The starting design was a 124-residue nanobody directed against a HIT family protein from Mollicutes. Its poses, and every effect on binding described here, came from structure prediction and not from experiments.

Target: MDCIFCKIINNEIPSYKVYENDSVYSFLDIQPASEGHCVVIPKKHFKNFSECDDKYLQEIAIAKKQIVKILKDKLDPKGFNYLSNQEAIAGQSVFHYHEHIIPKYKENEGFNLSANRVEMKDVQSVYESLK

Starting nanobody: EVQLVESGGGLVRAGGSLRLSCAASLRGLDIDSIVYGWFRQDPGKEREFVAAIGATYDPASYPDSVKGRFTISKDNARNAVYLQMNNLKPEDTAVYYCAVLDINRYSSSSYYYWGQGTQVTVSS

Backbone model:
Amino acid sequence: MDCIFCKIINNEIPSYKVYENDSVYSFLDIQPASEGHCVVIPKKHFKNFSECDDKYLQEIAIAKKQIVKILKDKLDPKGFNYLSNQEAIAGQSVFHYHEHIIPKYKENEGFNLSANRVEMKDVQSVYESLK
Amino acid sequence: EVQLVESGGGLVRAGGSLRLSCAASLRGLDIDSIVYGWFRQDPGKEREFVAAIGATYDPASYPDSVKGRFTISKDNARNAVYLQMNNLKPEDTAVYYCAVLDINRYSSSSYYYWGQGTQVTVSS
């Protein structure tokens, strides 16, 4: 497989491992948004969240809780952001499903959320379209 | 321009040692995104991963077949990477290639630059 994350799982690319079990591998991002920024991946290749098997999604969610305990104990962050980008337009650059855990230490430092709001239908109209 | 030149191959008896060197010209690449690698290839087979190390970080990776016998190291001042091969076995006989991976060249796959290879032959 010509996937960088698959190569990390197979020990072909070295990483700073944070957590591993039978289904999940996690490692430090080498270009982190904040100290302790981790990437959490299933050990099987799925392109994105939507294509990931439910069993792996469950294992990812459980593993994230364990990783957060490690980060809280060792780095004492004040909060966390969780992010998974799906498709290039949303910022996905490696097409192996992954979750970011991004520690937050201070307001306006590290990873910052913002929105560029554009003209939209009202919320009730959107709700009716989803039925 | 990326150029990789291997040296240090040769003939050695089983149980012996060799040290391979790779001189790397990494002009145009971000050193923080570089992974150095060694691969080997038997005639008619695909290249086999042997060792890897990040250029600016310390963890190294090895398959079980060479772990404990082979050691990859780097010298960033010289843009060089080395493979120390100890306790060599006849099955280690192969052409050994130095490789560079730039992890910032994402789309859906990794991108490797390769050297010309150096022959290692281990006799019984």
């Amino acid at each position: 497989m010509d996937c960088i994350f698959c190569k990390i799982i197979n020990n072909e690319i070295p990483s700073y491992k944070v957590y591993e079990n039978d289904s999940v591998y996690s490692f430090l991002d080498i270009q982190p948004a904040s100290e302790g920024h981790c990437v959490v991946i299933p050990k099987k290749h799925f392109k994105n969240f939507s294509e990931c098997d439910d069993k792996y999604l469950q294992e990812i969610a459980i593993a994230k809780k364990q990783i957060v305990k490690i980060l809280k104990d060792k780095l004492d962050p004040k909060g966390f952001n969780y992010l998974s980008n799906q498709e290039a337009i949303a910022g996905q650059s490696v097409f192996h499903y992954h979750e970011h855990i991004i520690p937050k230490y201070k307001e306006n430092e590290g990873f910052n959320l913002s929105a560029n709001r554009v003209e939209m239908k009202d919320v009730q109209s959107v709700y009716e379209s989803l039925k | 321009e990326v150029q990789l030149v291997e040296s240090g191959g040769g003939l050695v008896r089983a149980g012996g040692s060799l040290r391979l060197s790779c001189a790397a010209s990494l002009r145009g690449l971000d050193i923080d995104s570089i992974v150095y690698g060694w691969f080997r290839q038997d005639p008619g087979k695909e290249r086999e991963f042997v060792a890897a190390i990040g250029a600016t970080y310390d963890p190294a990776s090895y398959p079980d077949s060479v772990k404990g016998r082979f050691t990859i190291s780097k010298d960033n001042a010289r843009n060089a990477v080395y493979l120390q091969m100890n306790n060599l076995k006849p099955e280690d006989t192969a052409v050994y290639y130095c490789a560079v991976l730039d992890i910032n060249r994402y789309s859906s796959s990794s991108y490797y630059y390769w050297g010309q290879g150096t022959q290692v032959t281990v006799s019984s």

Numbering runs sequentially along each chain, without an antibody scheme. The nanobody's CDR2 lay along a target loop: Y57 touched target P14, Y16 and I30, P59 rested against target S15 and Y16, and the D58 backbone hydrogen-bonded to target Y16. Binder S61 and the backbone of framework residue Y62 hydrogen-bonded to target N11, while framework F49 met target E12. In CDR3, L101 contacted target I13, I103 target I30, and Y106 target S93 and V94.

Each round changed the incumbent, the best nanobody so far, and was judged against it.

## Round 1

I103M+Y106F altered CDR3, where I103 touched target I30 and Y106 lay against target S93 and V94. The pair ranked worse. The model could not place the variant reliably, so the contacts cannot say whether the more flexible methionine or the missing hydroxyl mattered.

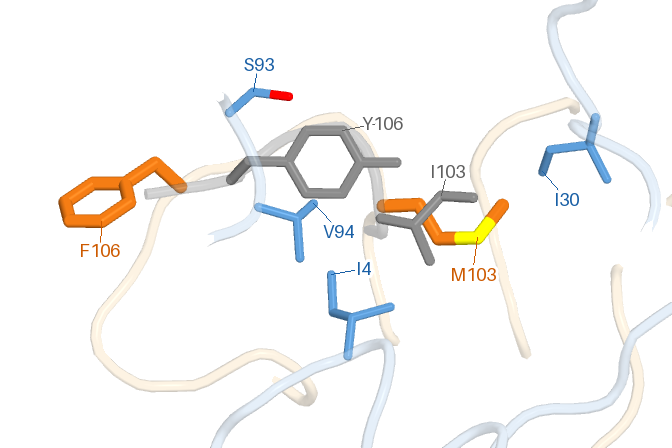
I103M+Y106F overlaid on the incumbent's pose near target I4, I30, S93 and V94, with old side chains gray, new ones orange and target residues blue. These views use one predicted model apiece and draw its polar contacts as dashes; a bond that most other predictions lack is treated as absent in the text.

## Round 2

S61I+Y106G replaced the serine bonded to target N11 and the tyrosine beside target S93 and V94. The calculation disfavored it, and no dependable pose emerged. Isoleucine lacks serine's hydroxyl and glycine has no side chain, so either could have removed a useful contact.

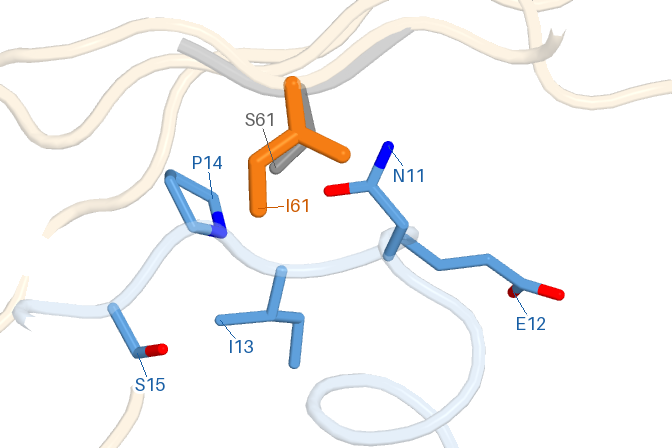
S61I overlaid on the incumbent's pose beside target N11 to S15.

## Round 3

A52E+Y112F involved two peripheral residues: A52 grazed target E12 and P14, and Y112 grazed target K7. This was a predicted loss, with an uncertain pose. A glutamate near target E12 might be repelled, but that effect was not separated from losing the tyrosine hydroxyl.

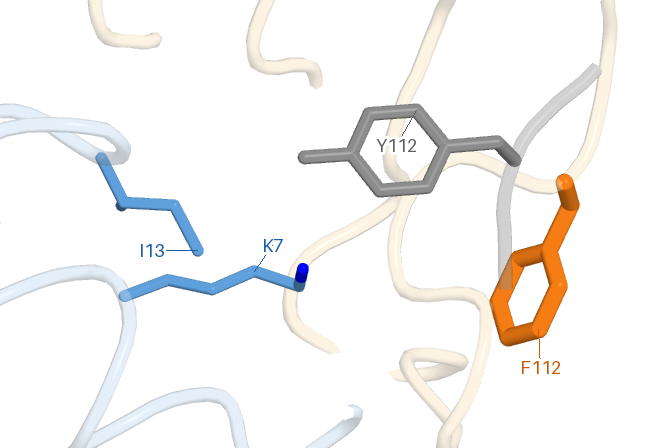
Y112F overlaid on the incumbent's pose near target K7 and I13.

## Round 4

G54W+R105F+S110V spanned CDR2 and CDR3. G54 had only brushed target P14, R105 had no steady partner, and S110 sat loosely near target D2, I4 and K7. The variant ranked far better and became the incumbent.

W54 covered target I13, P14 and I30 and hydrogen-bonded to the P14 backbone. V110 settled against target I4 and K7, whereas F105 only skimmed target S93. Binder V35 and P59 gained contact with target P14, and F39 with target E12, although Y57 drew away from target P14 and Y16 and D58 lost its bond. Tryptophan plausibly suited this nonpolar patch, offering a broad ring and an NH donor, but the credit belongs to the three changes together.

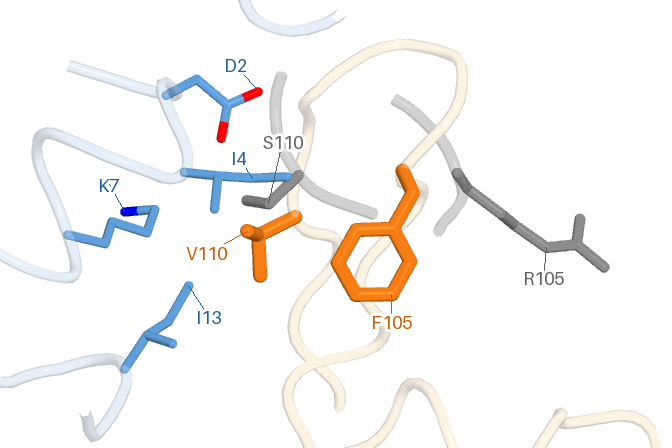
S110V and R105F with target D2, I4, K7 and I13.

## Round 5

I53V shortened a CDR2 residue at the fringe of target P14. The change was predicted to be harmless but brought no gain, and the incumbent stayed. Valine made the same glancing contact, suggesting that the extra carbon had contributed little.

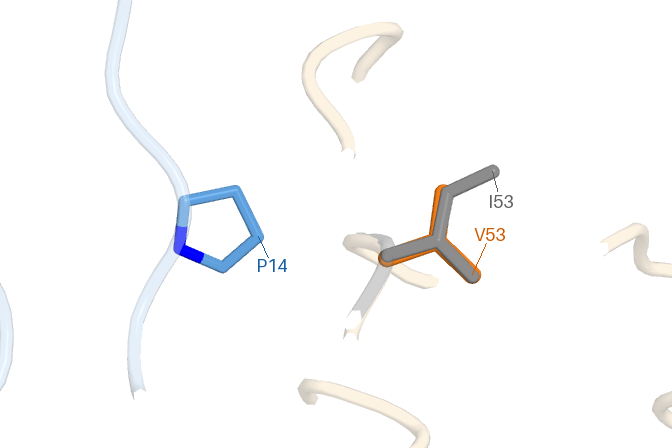
I53V beside target P14.

## Round 6

Y106R+S108D put charges into CDR3. Y106 by now only brushed target S93, while S108 hydrogen-bonded to the S93 backbone and touched target V94. The calculation favored the pair, and it was carried forward.

D108 kept the V94 contact and bonded to the backbone of target I4 and F95, and binder F105 came against target I4. R106 remained peripheral. A carboxylate can accept hydrogen bonds from separate backbone NH groups, which makes D108 the likelier contributor, though it was not tested alone.

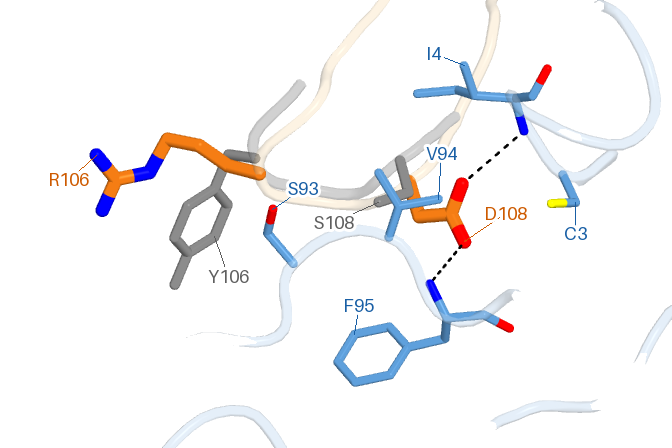
S108D+Y106R with target C3, I4, S93, V94 and F95.

## Round 7

S61D+L101F changed the serine that bonded to the backbone of target N11 and touched P14, along with a leucine lightly contacting target E12 and I13. The predicted loss was large, and the binder's position was unresolved. Aspartate cannot normally donate a hydrogen bond as serine does, and phenylalanine may have been too bulky.

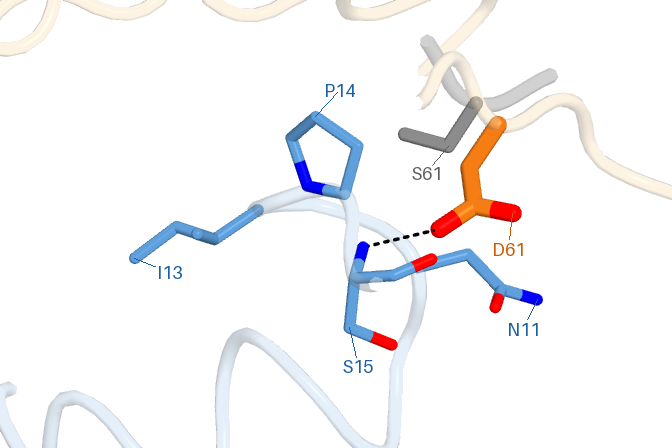
S61D near target N11, I13, P14 and S15.

## Round 8

V35Y+I53M+S61H altered three residues around target P14. V35 rested on it, I53 grazed it, and S61 touched it while bonding to target N11. This combination ranked far worse. Without a trustworthy pose, crowding by the larger side chains is only a guess.

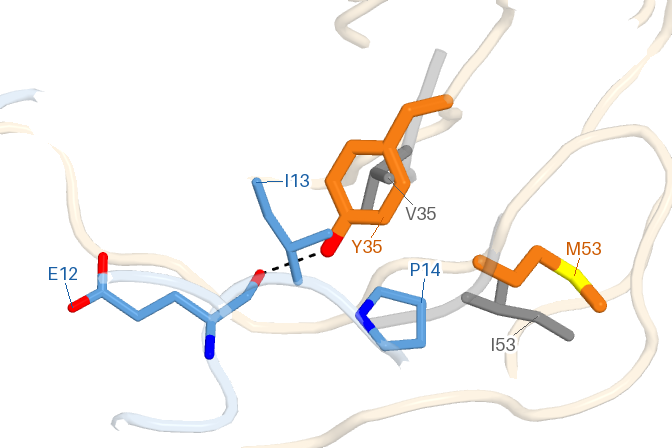
V35Y and I53M near target E12, I13 and P14.

## Round 9

S109R lengthened a CDR3 residue that skimmed target D2 and I4. The ranking was essentially unchanged, so serine stayed. Arginine formed no salt bridge with target D2 and only brushed I4, while binder F105 reached target I30. Position 109 seemed to lie at the edge of the interface.

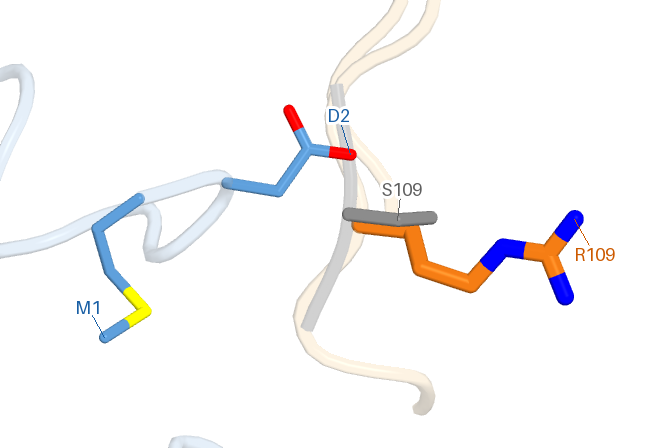
S109R near target M1 and D2.

## Round 10

S61G+N104R+V110L replaced the serine bonded to target N11, an asparagine grazing target I4, and the valine against target K7. The set was predicted to be harmful.

L110 spread over target D2, I4 and K7, and R104 stayed marginal. However, G61 lost the N11 bond, binder D108 lost its bond to target F95, and binder Y112 lost one to target E12. The added packing apparently did not make up for these hydrogen bonds.

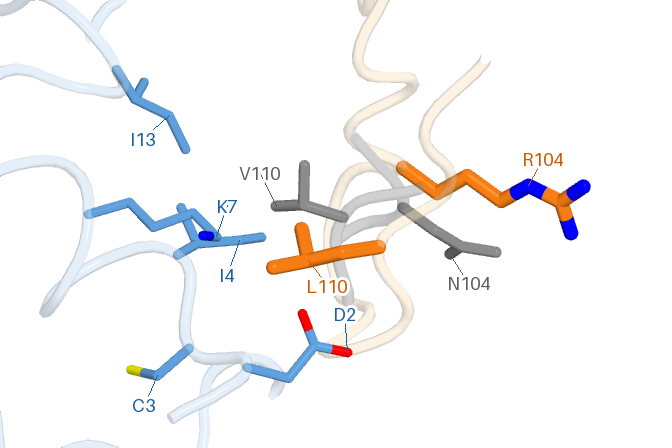
V110L and N104R with target D2, C3, I4, K7 and I13.

## Round 11

V110Y put an aromatic ring in place of the valine touching target K7. The calculation had no real preference, and valine was kept. Y110 lay against target D2 and K7 and hydrogen-bonded to D2, while binder L101 and F105 gained contact with target I13 and I30, respectively. Binder Y112 lost its hold on target K7, so gains and losses may have cancelled.

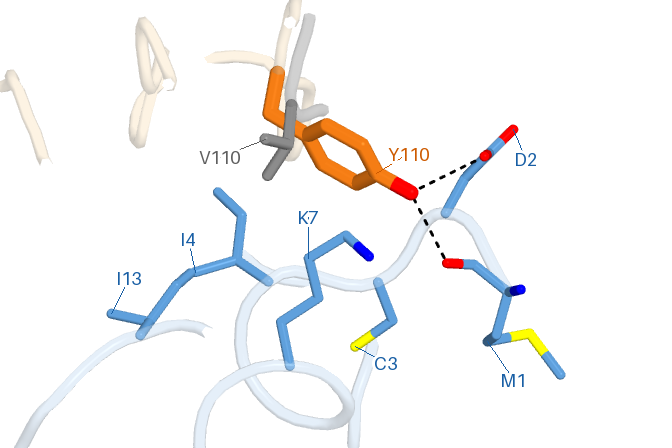
V110Y with target M1 to I4, K7 and I13.

## Round 12

S33F changed a CDR1 residue with no consistent target contact. The variant was predicted to bind more tightly and became the incumbent.

F33 lay against target Q31. Binder D58 regained its backbone bond to target Y16 and also rested against it, and binder F105 reached target I30. As a single change, this gain can be assigned to F33, whose ring probably extended the interface and steadied neighboring contacts.

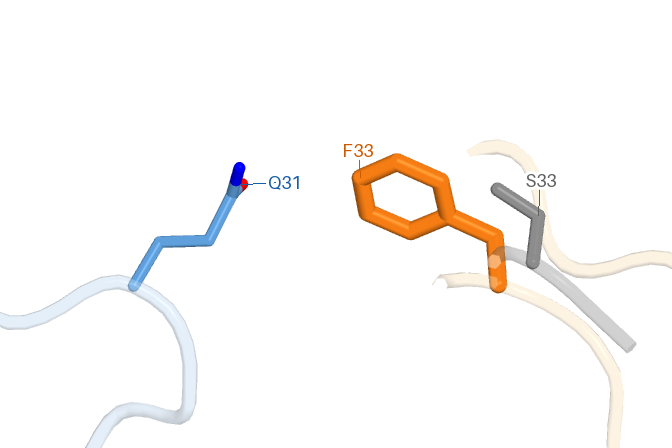
S33F beside target Q31.

## Round 13

Y57D+D108L+Y112M replaced three well-connected residues. Y57 touched target Y16 and I30, D108 bonded to the backbone of target I4 and F95, and Y112 bonded to target K7 and E12. The calculation strongly disfavored the result.

D57 hydrogen-bonded to target Y16 but left I30. L108 contacted target S93, V94 and F95 without any hydrogen bond, and M112 hardly reached target K7. Binder D58 and F105 also lost their backbone bonds to target Y16 and S93. Nonpolar side chains probably could not substitute for the polar anchors, though the blame cannot be divided.

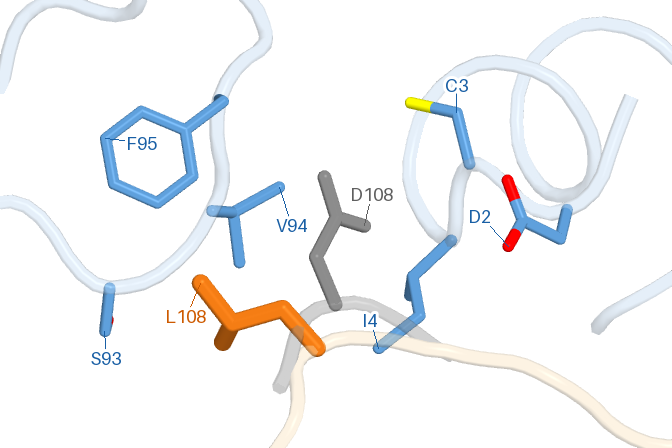
D108L with target D2, C3, I4, S93, V94 and F95.

## Round 14

S61L+F105Y changed the serine bonded to target N11 and the phenylalanine that touched target I4 and I30, with its backbone bonded to target S93. The variant was predicted to bind much more weakly.

L61 touched target N11, I13 and P14 but made no hydrogen bond. Y105 sat among target I4, F5, I8, F27, D29 and I30, and its backbone bonded to target Q31 instead of S93. Binder Y112 lost its bond to target K7. A hydroxyl in largely nonpolar surroundings may have been costly, as may the loss of serine; a broader set of contacts did not ensure a better design.

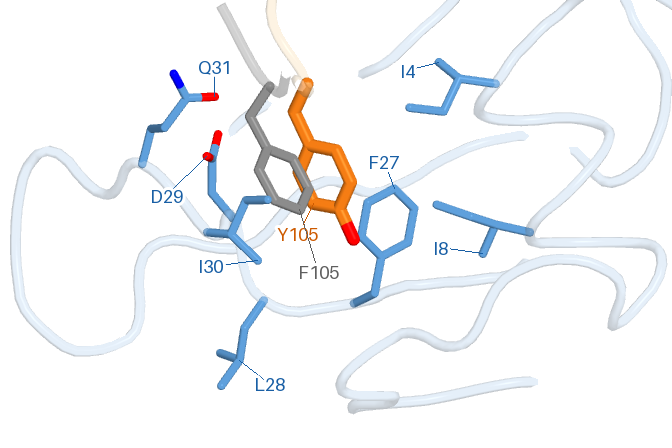
F105Y, with the old binder overlaid on the new pose, near target I4, I8 and F27 to Q31.

## Round 15

W54K+F105M+Y112R exchanged three aromatic residues for flexible ones. W54 had covered target I13, P14 and I30, F105 had met target I4 and I30, and Y112 had bonded to target K7 and E12. A large predicted loss followed, and the model found no reliable arrangement. Lysine seems a poor match for a nonpolar patch, and arginine could have repelled target K7.

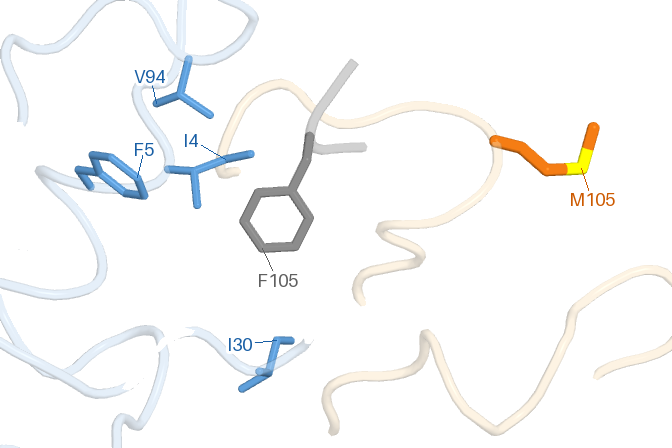
F105M overlaid on the incumbent's pose near target I4, F5, I30 and V94.

## Round 16

F33Y+S61D+L101Q made three positions more polar: F33 against target Q31, S61 bonded to target N11, and L101 at the margin of target E12 and I13. It ranked worse.

Y33 added a hydrogen bond to target Q31, and Q101 one to the target E12 backbone. D61 still touched target N11 and P14 but lost the bond. The new bonds may not have repaid that loss and the cost of taking polar groups out of water.

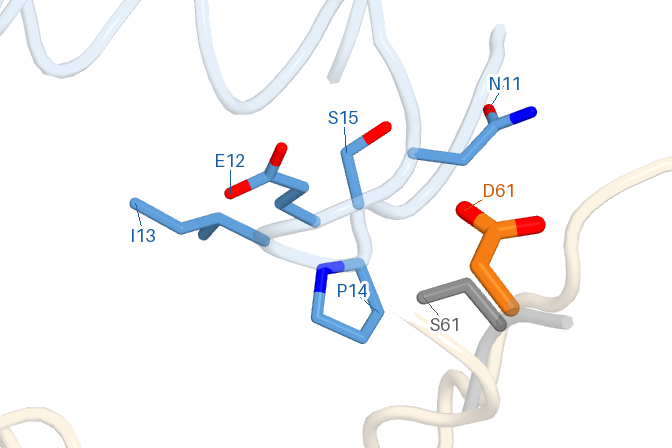
S61D beside target N11 to S15.

## Round 17

Y57L+P59L altered CDR2, where Y57 contacted target Y16 and I30, and P59 lay along target P14, S15 and Y16. The predicted effect was neutral, and neither change was kept. L59 preserved proline's contacts, while L57 only brushed its partners. Binder D58 left target Y16, F105 left target I30, and F39 gained contact with target E12. This edge of the interface appeared to tolerate other nonpolar side chains.

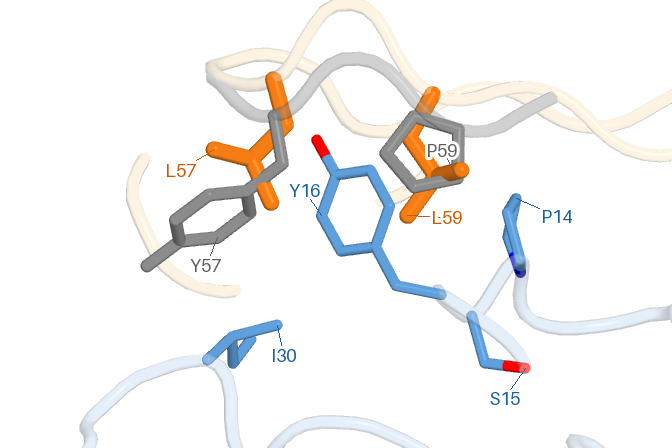
Y57L+P59L with target P14, S15, Y16 and I30.

## Round 18

S107R changed a CDR3 residue in slight contact with target S93. It ranked level with the incumbent and was not adopted. Arginine also just skimmed S93, probably leaving its charge in solvent.

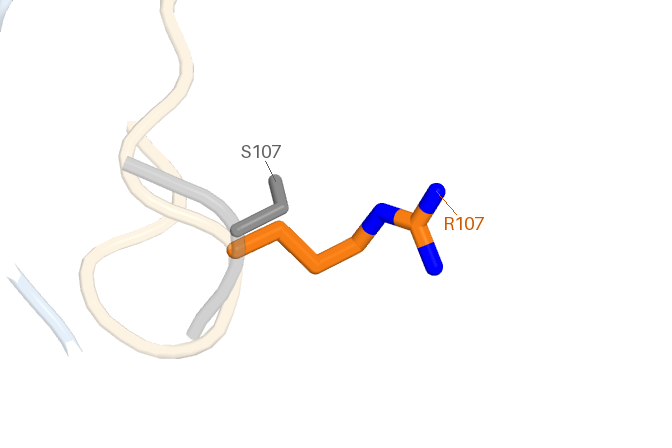
S107R, with no target residue close enough to be drawn.

## What the target wants

The best design was the round 12 nanobody, carrying S33F+G54W+R105F+Y106R+S108D+S110V. It ranked far better than the start and had a confidently predicted interface.

Final nanobody: EVQLVESGGGLVRAGGSLRLSCAASLRGLDIDFIVYGWFRQDPGKEREFVAAIWATYDPASYPDSVKGRFTISKDNARNAVYLQMNNLKPEDTAVYYCAVLDINFRSDSVYYYWGQGTQVTVSS

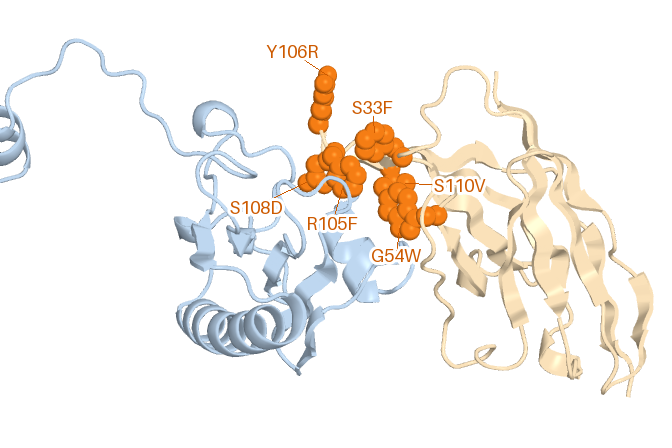
The whole final complex, with the target pale blue, the binder pale orange and side chains that differ from the start as orange spheres.

The predictions favored aromatic cover of the target's exposed side chains: binder W54 over target I13, P14 and I30, F105 against target I4 and I30, and F33 against target Q31. Only F33 was shown to help on its own. Compact binder residues V35, A52 and P59 surrounded target P14, while I103 met target I4 and I13, and V110 met target K7.

They also favored particular polar anchors: binder S61 for the backbone of target N11, D108 for the backbone of target I4 and F95, and Y112 for target K7 and E12. Every variant replacing one of these ranked worse, although always alongside other changes.

Binder positions 53, 57, 59, 107, 109 and 110 tolerated some substitutions without gain. The predictions argued against combinations that traded the polar anchors for nonpolar bulk, crowded target P14, or put charged or polar groups on the target's hydrophobic patches.